Biochemist: How does a nanobody grip a surface made of charged side chains, exposed backbone and a proline-rich loop? That is the problem posed by this PH (Pleckstrin Homology) domain-containing protein from Actinocrispum wychmicini.

The target is: MLGDVVLGTILLIVILSRRSYHASGPLVIDADGIRWNTGGHDRGIRWDSVQRVRLTGSGIGARIIVWYQPGITPPKPTRRGPYDSYVLLQPAALFGRGPYQPVNEHVRQALAAFAGDKYTQ

The starting nanobody is: QVQLQESGGGLVQTGGSLRLSCKASGRTSSIKNSAWSRQAPGKQREFVASISRSDGLSYYSGSVKGRFTVSRDNAKETVYLQMNDLKPEDSAVYYCAASTKFFLSRDLSEYDYWGRGTQVTVSS

Backbone model:
Amino acid sequence: MLGDVVLGTILLIVILSRRSYHASGPLVIDADGIRWNTGGHDRGIRWDSVQRVRLTGSGIGARIIVWYQPGITPPKPTRRGPYDSYVLLQPAALFGRGPYQPVNEHVRQALAAFAGDKYTQ
Amino acid sequence: QVQLQESGGGLVQTGGSLRLSCKASGRTSSIKNSAWSRQAPGKQREFVASISRSDGLSYYSGSVKGRFTVSRDNAKETVYLQMNDLKPEDSAVYYCAASTKFFLSRDLSEYDYWGRGTQVTVSS
Repeated sequence: MLGDVVLGTILLIVILSRRSYHASGPLVIDADGIRWNTGGHDRGIRWDSVQRVRLTGSGIGARIIVWYQPGITPPKPTRRGPYDSYVLLQPAALFGRGPYQPVNEHVRQALAAFAGDKYTQ
Repeated sequence: QVQLQESGGGLVQTGGSLRLSCKASGRTSSIKNSAWSRQAPGKQREFVASISRSDGLSYYSGSVKGRFTVSRDNAKETVYLQMNDLKPEDSAVYYCAASTKFFLSRDLSEYDYWGRGTQVTVSS
């Protein structure tokens, strides 16, 4: 029961559960924004705080990068990215490096589905 | 089941500085985000700044950006608002707020816990 388990959420279900229709896993991209966990710390950003978002790079080194809306001060420690962006996370680092993880393609699909014009450019 | 207490308000001259504190007590581990708002007589309450408990992601209203800094000391369960270059239009009662919702927000309706406020008065 994978794929479109929840209409408002495209979830990378491959790692956590194939039977669950709850949003779960270390990375969630949905209608509200992006949520992830790093070192036991829950993090997230709502789309209305994001000006642009991209997945840059390839393979295990790919990174989600953002440009924040005006008025936002980035989290600490600050991680700078290319083109005056900030690095949010590396998707592969959240899901491990197993051979069954086409995680970058799933991230592109989720960004295309939920980030609107902040992603399509 | 969260209680918030502001302190640090007072009277200052234009150009001066104040630091407000907001101490949280009760079920403080449920707090995900904190905010400051203010209300001047005859005006609607307005958003000032907010901060995420987890990583310090912060948002500032345009009227205070560059002059005010929000910060958090998780060990003391205290949120601060450093206010520099104060102007008469900053005079207001300042309120601390907390939310258990996951995402940082500037929408004051998303904050369920509120302090009693502390008066800031900036004289000419």

Structural biologist: The binder's CDR2 lies along the target loop from P70 to K76, hydrogen bonding to its backbone, while CDR3 covers strands bearing R35, D42, R43 and R46. Numbering is sequential along each chain, with no antibody scheme. All structures and outcomes here are computed predictions, not measurements.

Biochemist: What do the binder edits S54N and F102I do together?

Structural biologist: S54 hydrogen bonds to the backbone of target D42, and F102 rests on target R35, D42, R43 and G44. The mutant ranks about level with the start and is not kept. Both replacements preserve those contacts, the N54 backbone bonds to target R43, and binder L57 reaches target Y68 and I72, without evident benefit.

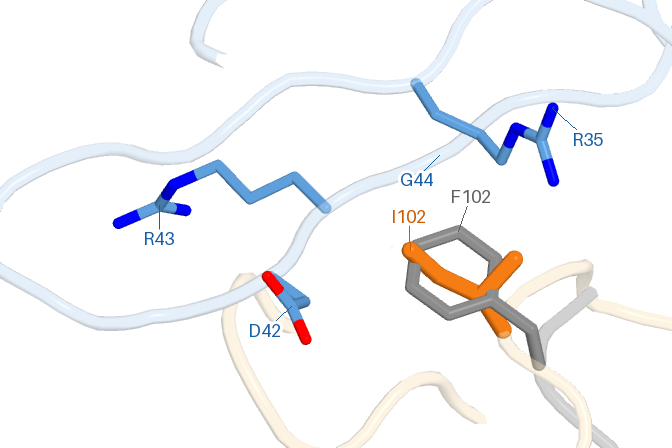
F102I beside target R35, D42, R43 and G44, with the old side chain gray, the new one orange and target residues blue. Only one of the repeated predictions is pictured each time, with dashes for its possible hydrogen bonds; the text counts only contacts that most of the models share.

Biochemist: What about D55Y with G56L?

Structural biologist: D55 sits against target P75 and bonds backbone to backbone with K76; G56 grazes target T73 to P75. This mutant scores far below the start and cannot be placed reliably. Two bulky side chains may crowd the CDR2 turn.

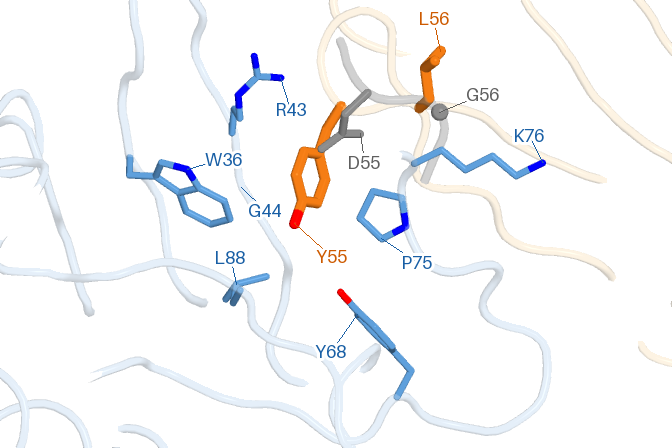
D55Y and G56L near target R43, Y68, P75 and K76.

Biochemist: And S58T with F103L?

Structural biologist: S58 shares a backbone hydrogen bond with target T73, while F103 covers target D32, R35, G44, I45 and R46. The pair is predicted to destabilize the complex greatly. No dependable binding geometry emerges, and either edit could be responsible.

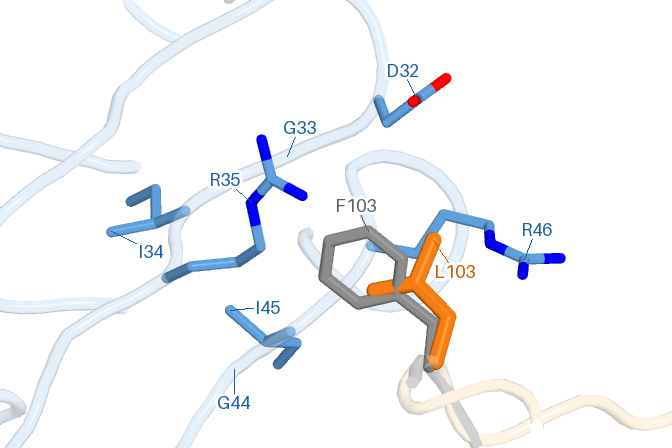
F103L among target D32, R35, I45 and R46.

Biochemist: How do L57V and S58R fare?

Structural biologist: L57 leans on target P74 and P75, next to the S58 backbone bond. The mutant ranks far worse than the start, and its contacts are uncertain. Valine may fall short of the proline rings, or arginine may fit poorly beside the loop.

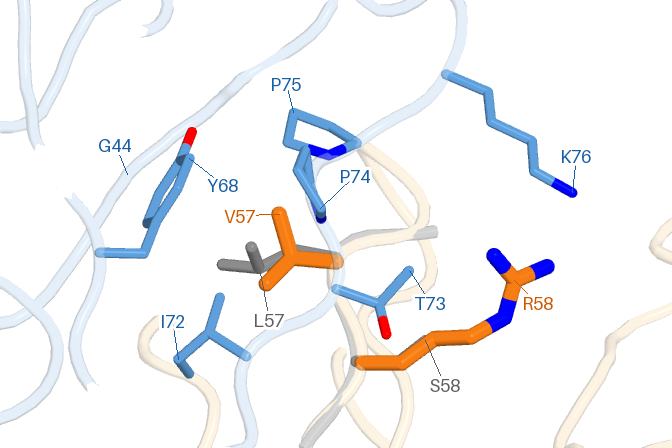
L57V and S58R alongside target I72 to K76.

Biochemist: Suppose S58L accompanies F103L.

Structural biologist: That again alters the serine paired with target T73 and the ring over the strands. Affinity is expected to fall sharply, and no clear pose remains. A backbone bond needs no particular side chain, but serine's small size might help position it. The two edits remain confounded.

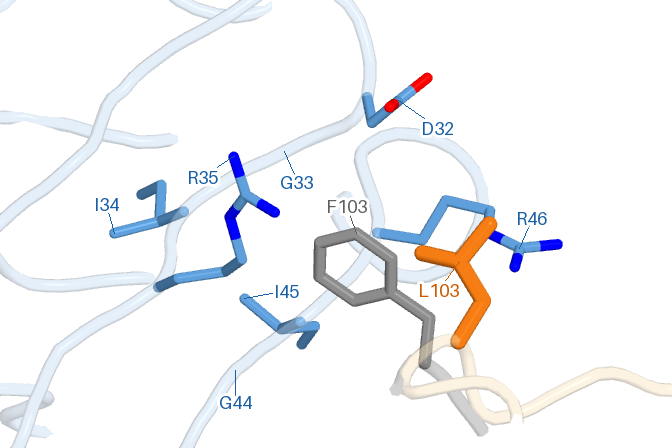
F103L with target D32 to R35 and G44 to R46.

Biochemist: What if both phenylalanines change, as F102L and F103P?

Structural biologist: Together they span target D32, R35 and D42 to R46. The mutant scores far below the start, with no settled placement. Proline restricts the backbone and removes an amide hydrogen, so it plausibly distorts CDR3.

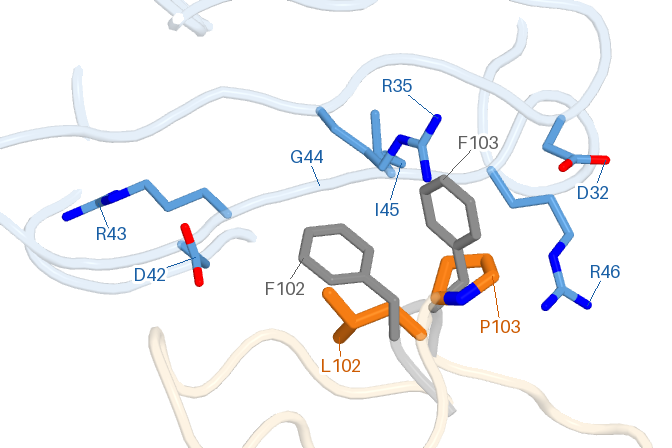
F102L and F103P over target R35 and D42 to R46.

Biochemist: Back in CDR2, what comes of D55I and Y59R?

Structural biologist: D55 meets target P75 and K76. Y59 lies against target G71 and I72 and hydrogen bonds to the P70 backbone. The mutant ranks far worse, leaving no trustworthy contacts. Removing an acid and adding a base may be unfavorable near so many target arginines.

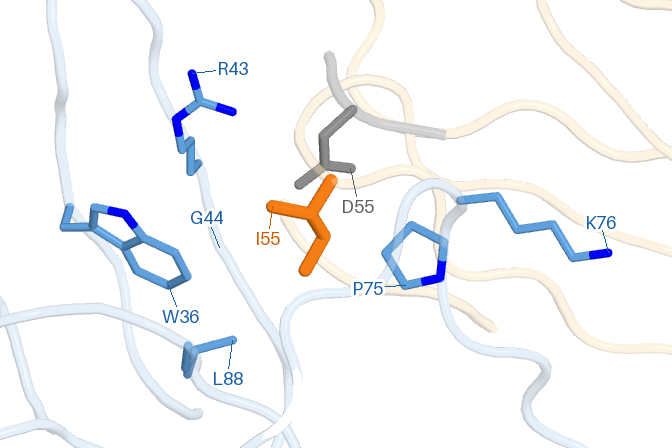
D55I near target R43, P75 and K76.

Biochemist: F102Y and F103Y each add a hydroxyl. What follows?

Structural biologist: The original rings both touch target R35 and G44. These edits are predicted to destabilize the complex severely. The pose is uncertain, but burying a hydroxyl without a partner could cost more in lost hydration than it returns.

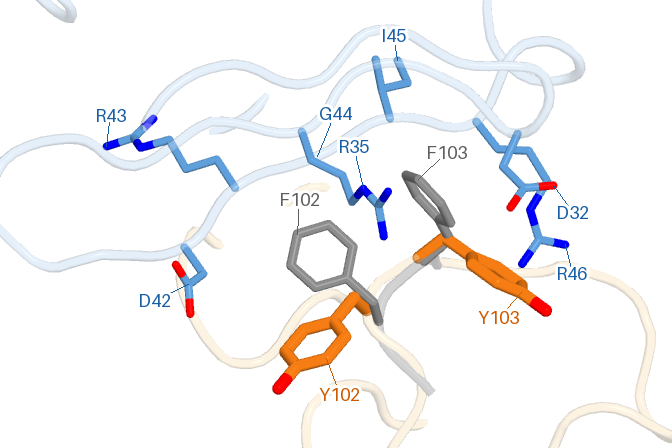
F102Y and F103Y against target D32, R35 and D42 to R46.

Biochemist: And S58R with Y59K?

Structural biologist: The old residues follow the target loop from P70 to T73. The mutant scores far below the start and finds no convincing position. Two long, positive side chains may suit this uncharged stretch poorly.

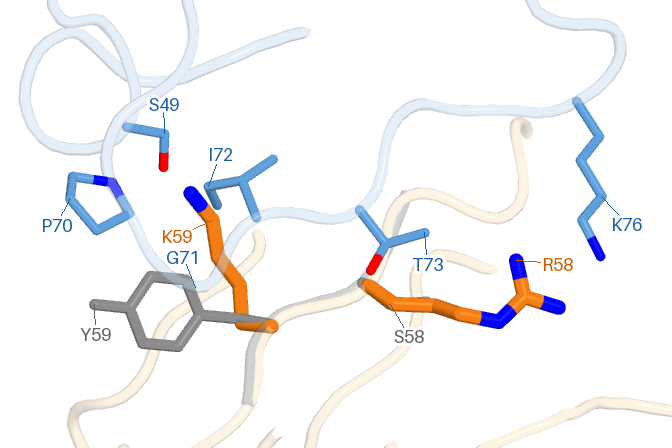
S58R and Y59K beside target P70 to T73.

Biochemist: What about F102Y with L104G?

Structural biologist: F102 covers target R35 and D42 to G44, whereas L104 only brushes target R46. The pair is expected to reduce affinity greatly, and no reliable complex results. Both mutants containing Y102 fare badly, making the hydroxyl a suspect, though glycine could also loosen CDR3.

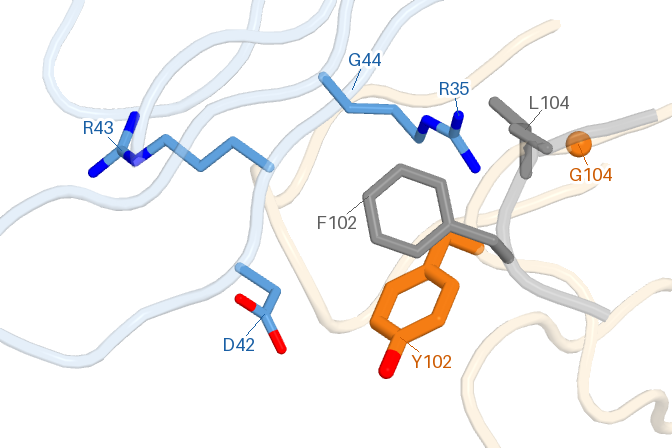
F102Y and L104G with target R35, D42, R43 and G44.

Biochemist: How does K32R, in CDR1, combine with F103L?

Structural biologist: Binder K32 has no consistent target contact, and F103 occupies the patch around target I45. This mutant ranks better and becomes the best design so far. R32 forms a salt bridge with target D42, and L103 touches the same residues as the phenylalanine. Arginine's longer reach and broad charged group probably supply the gain, although neither edit is isolated. Since leucine is acceptable here, the earlier F103L losses point toward the accompanying S58 edits.

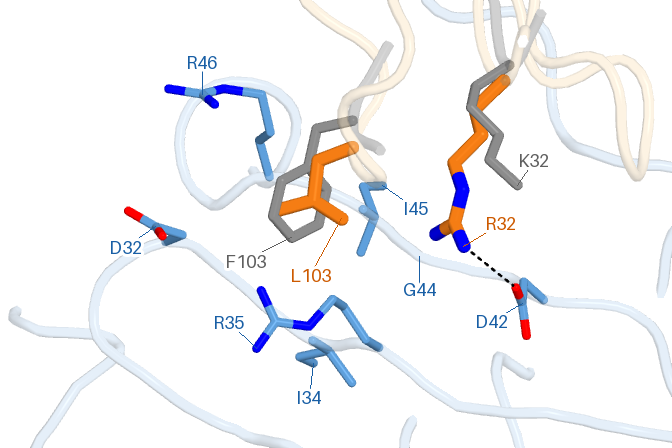
K32R and F103L with target D32, R35, D42, I45 and R46.

Biochemist: From that design, what do S58T and L103F do?

Structural biologist: S58 still pairs with target T73, and L103 covers the strands. The mutant ranks far worse than the best design so far, with no credible pose. Phenylalanine was accommodated at the start, so threonine is the likelier cause, perhaps because branching beside the backbone disturbs the pairing.

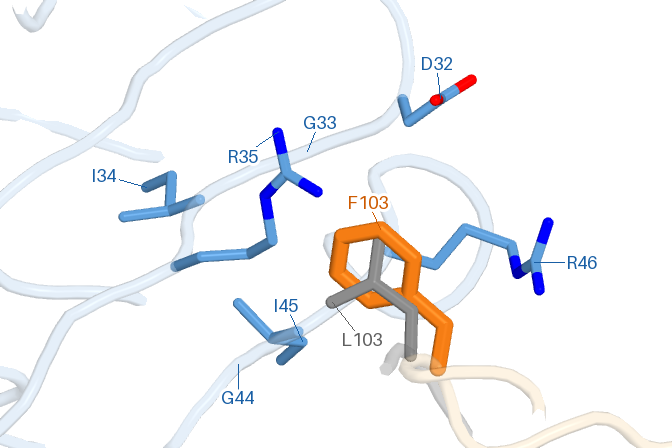
L103F among target D32, R35, I45 and R46.

Biochemist: And Y59L with L104Y?

Structural biologist: Y59 now rests on target G71 and I72, while L104 skims target R46. A large destabilization of the complex is predicted, and the new contacts are unresolved. Tyrosine might be too bulky at 104, or leucine the wrong shape at 59.

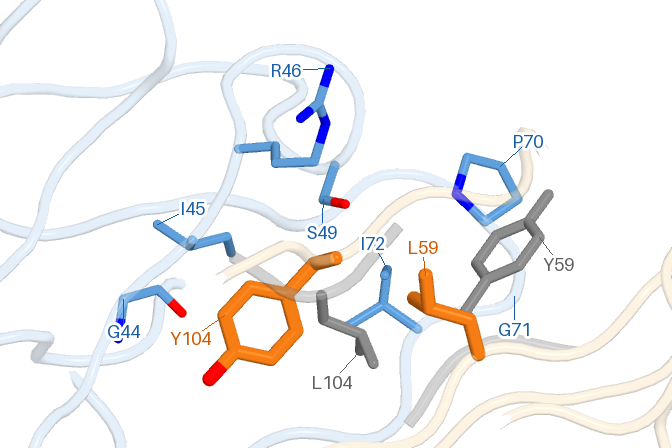
Y59L and L104Y near target R46, S49, G71 and I72.

Biochemist: What happens with Y59N and F102I?

Structural biologist: Y59 touches target G71 and I72, and F102 now touches target R35, D42 and R43. The mutant scores above the best design so far, so both edits carry forward. N59 retains only I72, I102 retains R35 and D42, and binder R106 loses a hydrogen bond to the backbone of target D48. These contacts do not explain the gain. F102I was part of an earlier neutral pair, but the different background prevents crediting asparagine alone.

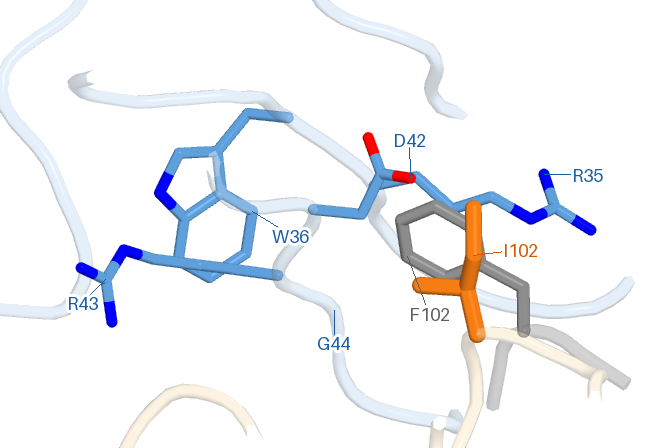
F102I beside target R35, W36, D42 and R43.

Biochemist: How about R32G with L103P?

Structural biologist: R32 supplies the salt bridge to target D42, and L103 lies over target G44 to R46. The edits are expected to reduce affinity steeply. No firm pose is available, but glycine cannot make that bridge, and proline may again bend CDR3 unfavorably.

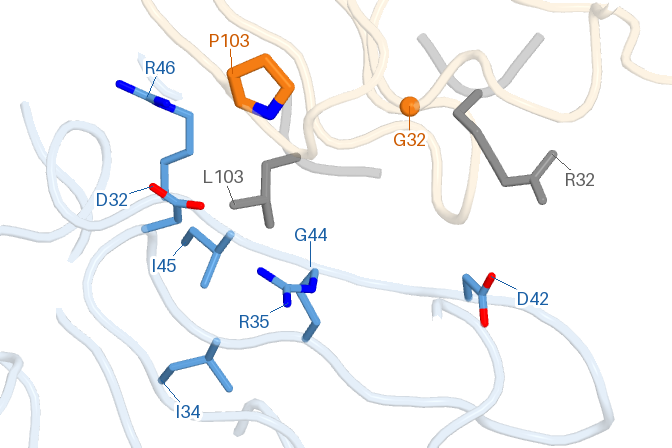
R32G and L103P with target R35, D42, I45 and R46.

Biochemist: What do G56A and L57V give?

Structural biologist: G56 lightly contacts target T73 to P75, and L57 now nestles among target I45, P74 and P75. The mutant ranks far worse than the best design so far, without a dependable placement. The turn may need glycine's backbone freedom, or valine may fail to span strand and loop.

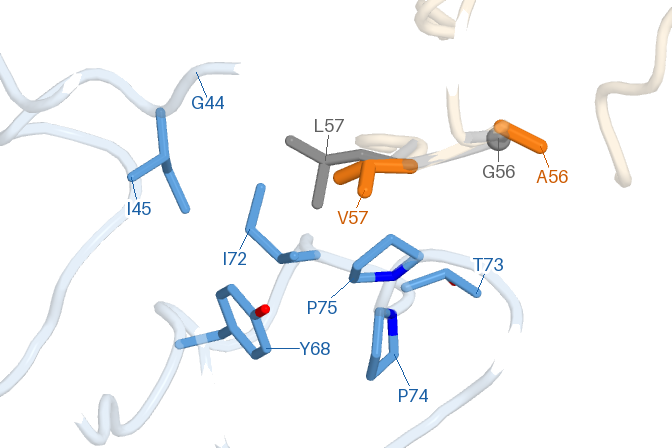
G56A and L57V near target I45, Y68, P74 and P75.

Biochemist: And L57I with I102D?

Structural biologist: L57 links target I45 to the prolines, while I102 rests on target R35 and D42. This mutant scores far below the best design so far, and its geometry is unclear. Aspartate would trade nonpolar contact for a negative charge beside target D42, and isoleucine's different branching might also fit poorly at 57.

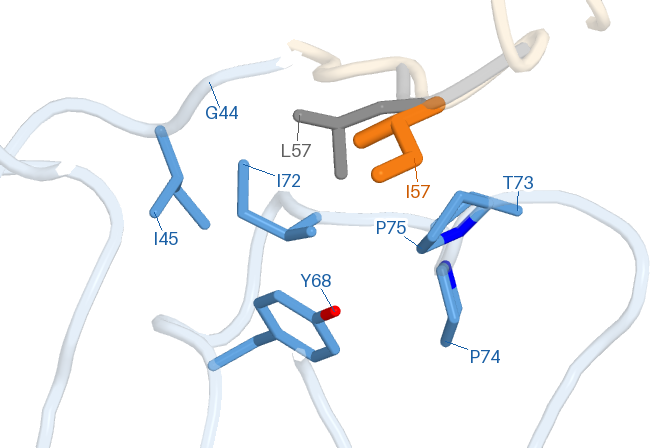
L57I among target I45, Y68, I72, P74 and P75.

Biochemist: What about N59I with L104E?

Structural biologist: N59 touches target I72, and L104 has only glancing contact with target R46. The ranking is essentially unchanged, so neither edit is kept. I59 still meets I72. E104 lies against target I45 and R46, with hydrogen bonds to R46 and S49, while binder L57 exchanges target P74 for I72. The cost of stripping water from glutamate may offset its new bonds.

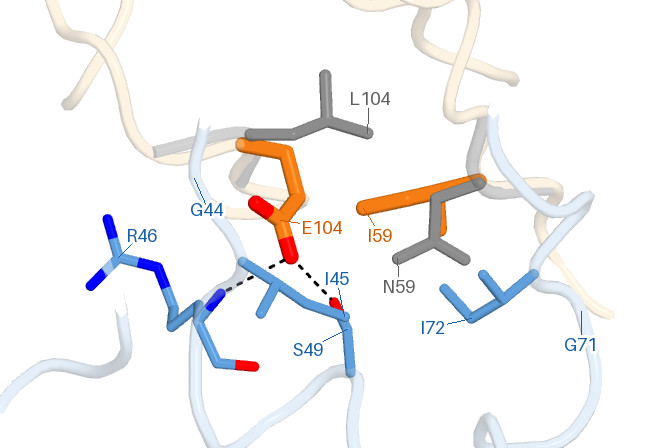
N59I and L104E with target I45, R46, S49 and I72.

Biochemist: Which design comes out best overall?

Structural biologist: The one carrying K32R, Y59N, F102I and F103L. It ranks far better than the start and has a confidently predicted interface, in which binder D55 also forms a salt bridge with target R43.

Its sequence is: QVQLQESGGGLVQTGGSLRLSCKASGRTSSIRNSAWSRQAPGKQREFVASISRSDGLSNYSGSVKGRFTVSRDNAKETVYLQMNDLKPEDSAVYYCAASTKILLSRDLSEYDYWGRGTQVTVSS

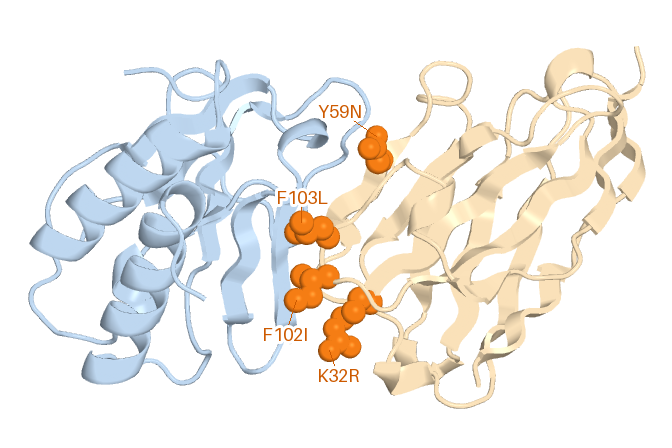
The whole final complex, with the target pale blue, the binder pale orange and side chains that differ from the start as orange spheres.

Biochemist: So what does this target want from a binder?

Structural biologist: The predictions favor backbone pairing along the target loop, from binder D55, S58 and Y60 to target K76, T73 and G71 respectively, supported by binder K65. They favor keeping D55, G56, L57 and S58 together, with leucine spanning target I45 and the prolines. Every mutant that changes this stretch ranks far worse, although each carries two edits.

Over the strands, they favor arginine at binder position 32 to pair with target D42, and nonpolar side chains at 102 and 103, with isoleucine and leucine in the best design. Position 59 needs no aromatic ring, since asparagine or isoleucine can meet target I72, and extra hydrogen bonds from 104 bring no evident gain.

With the same caution about paired edits, the predictions argue against positive charge at 59, tyrosine or aspartate at 102, proline or tyrosine at 103, and glycine or tyrosine at 104. The most consistent warning is against enlarging S58, even to threonine.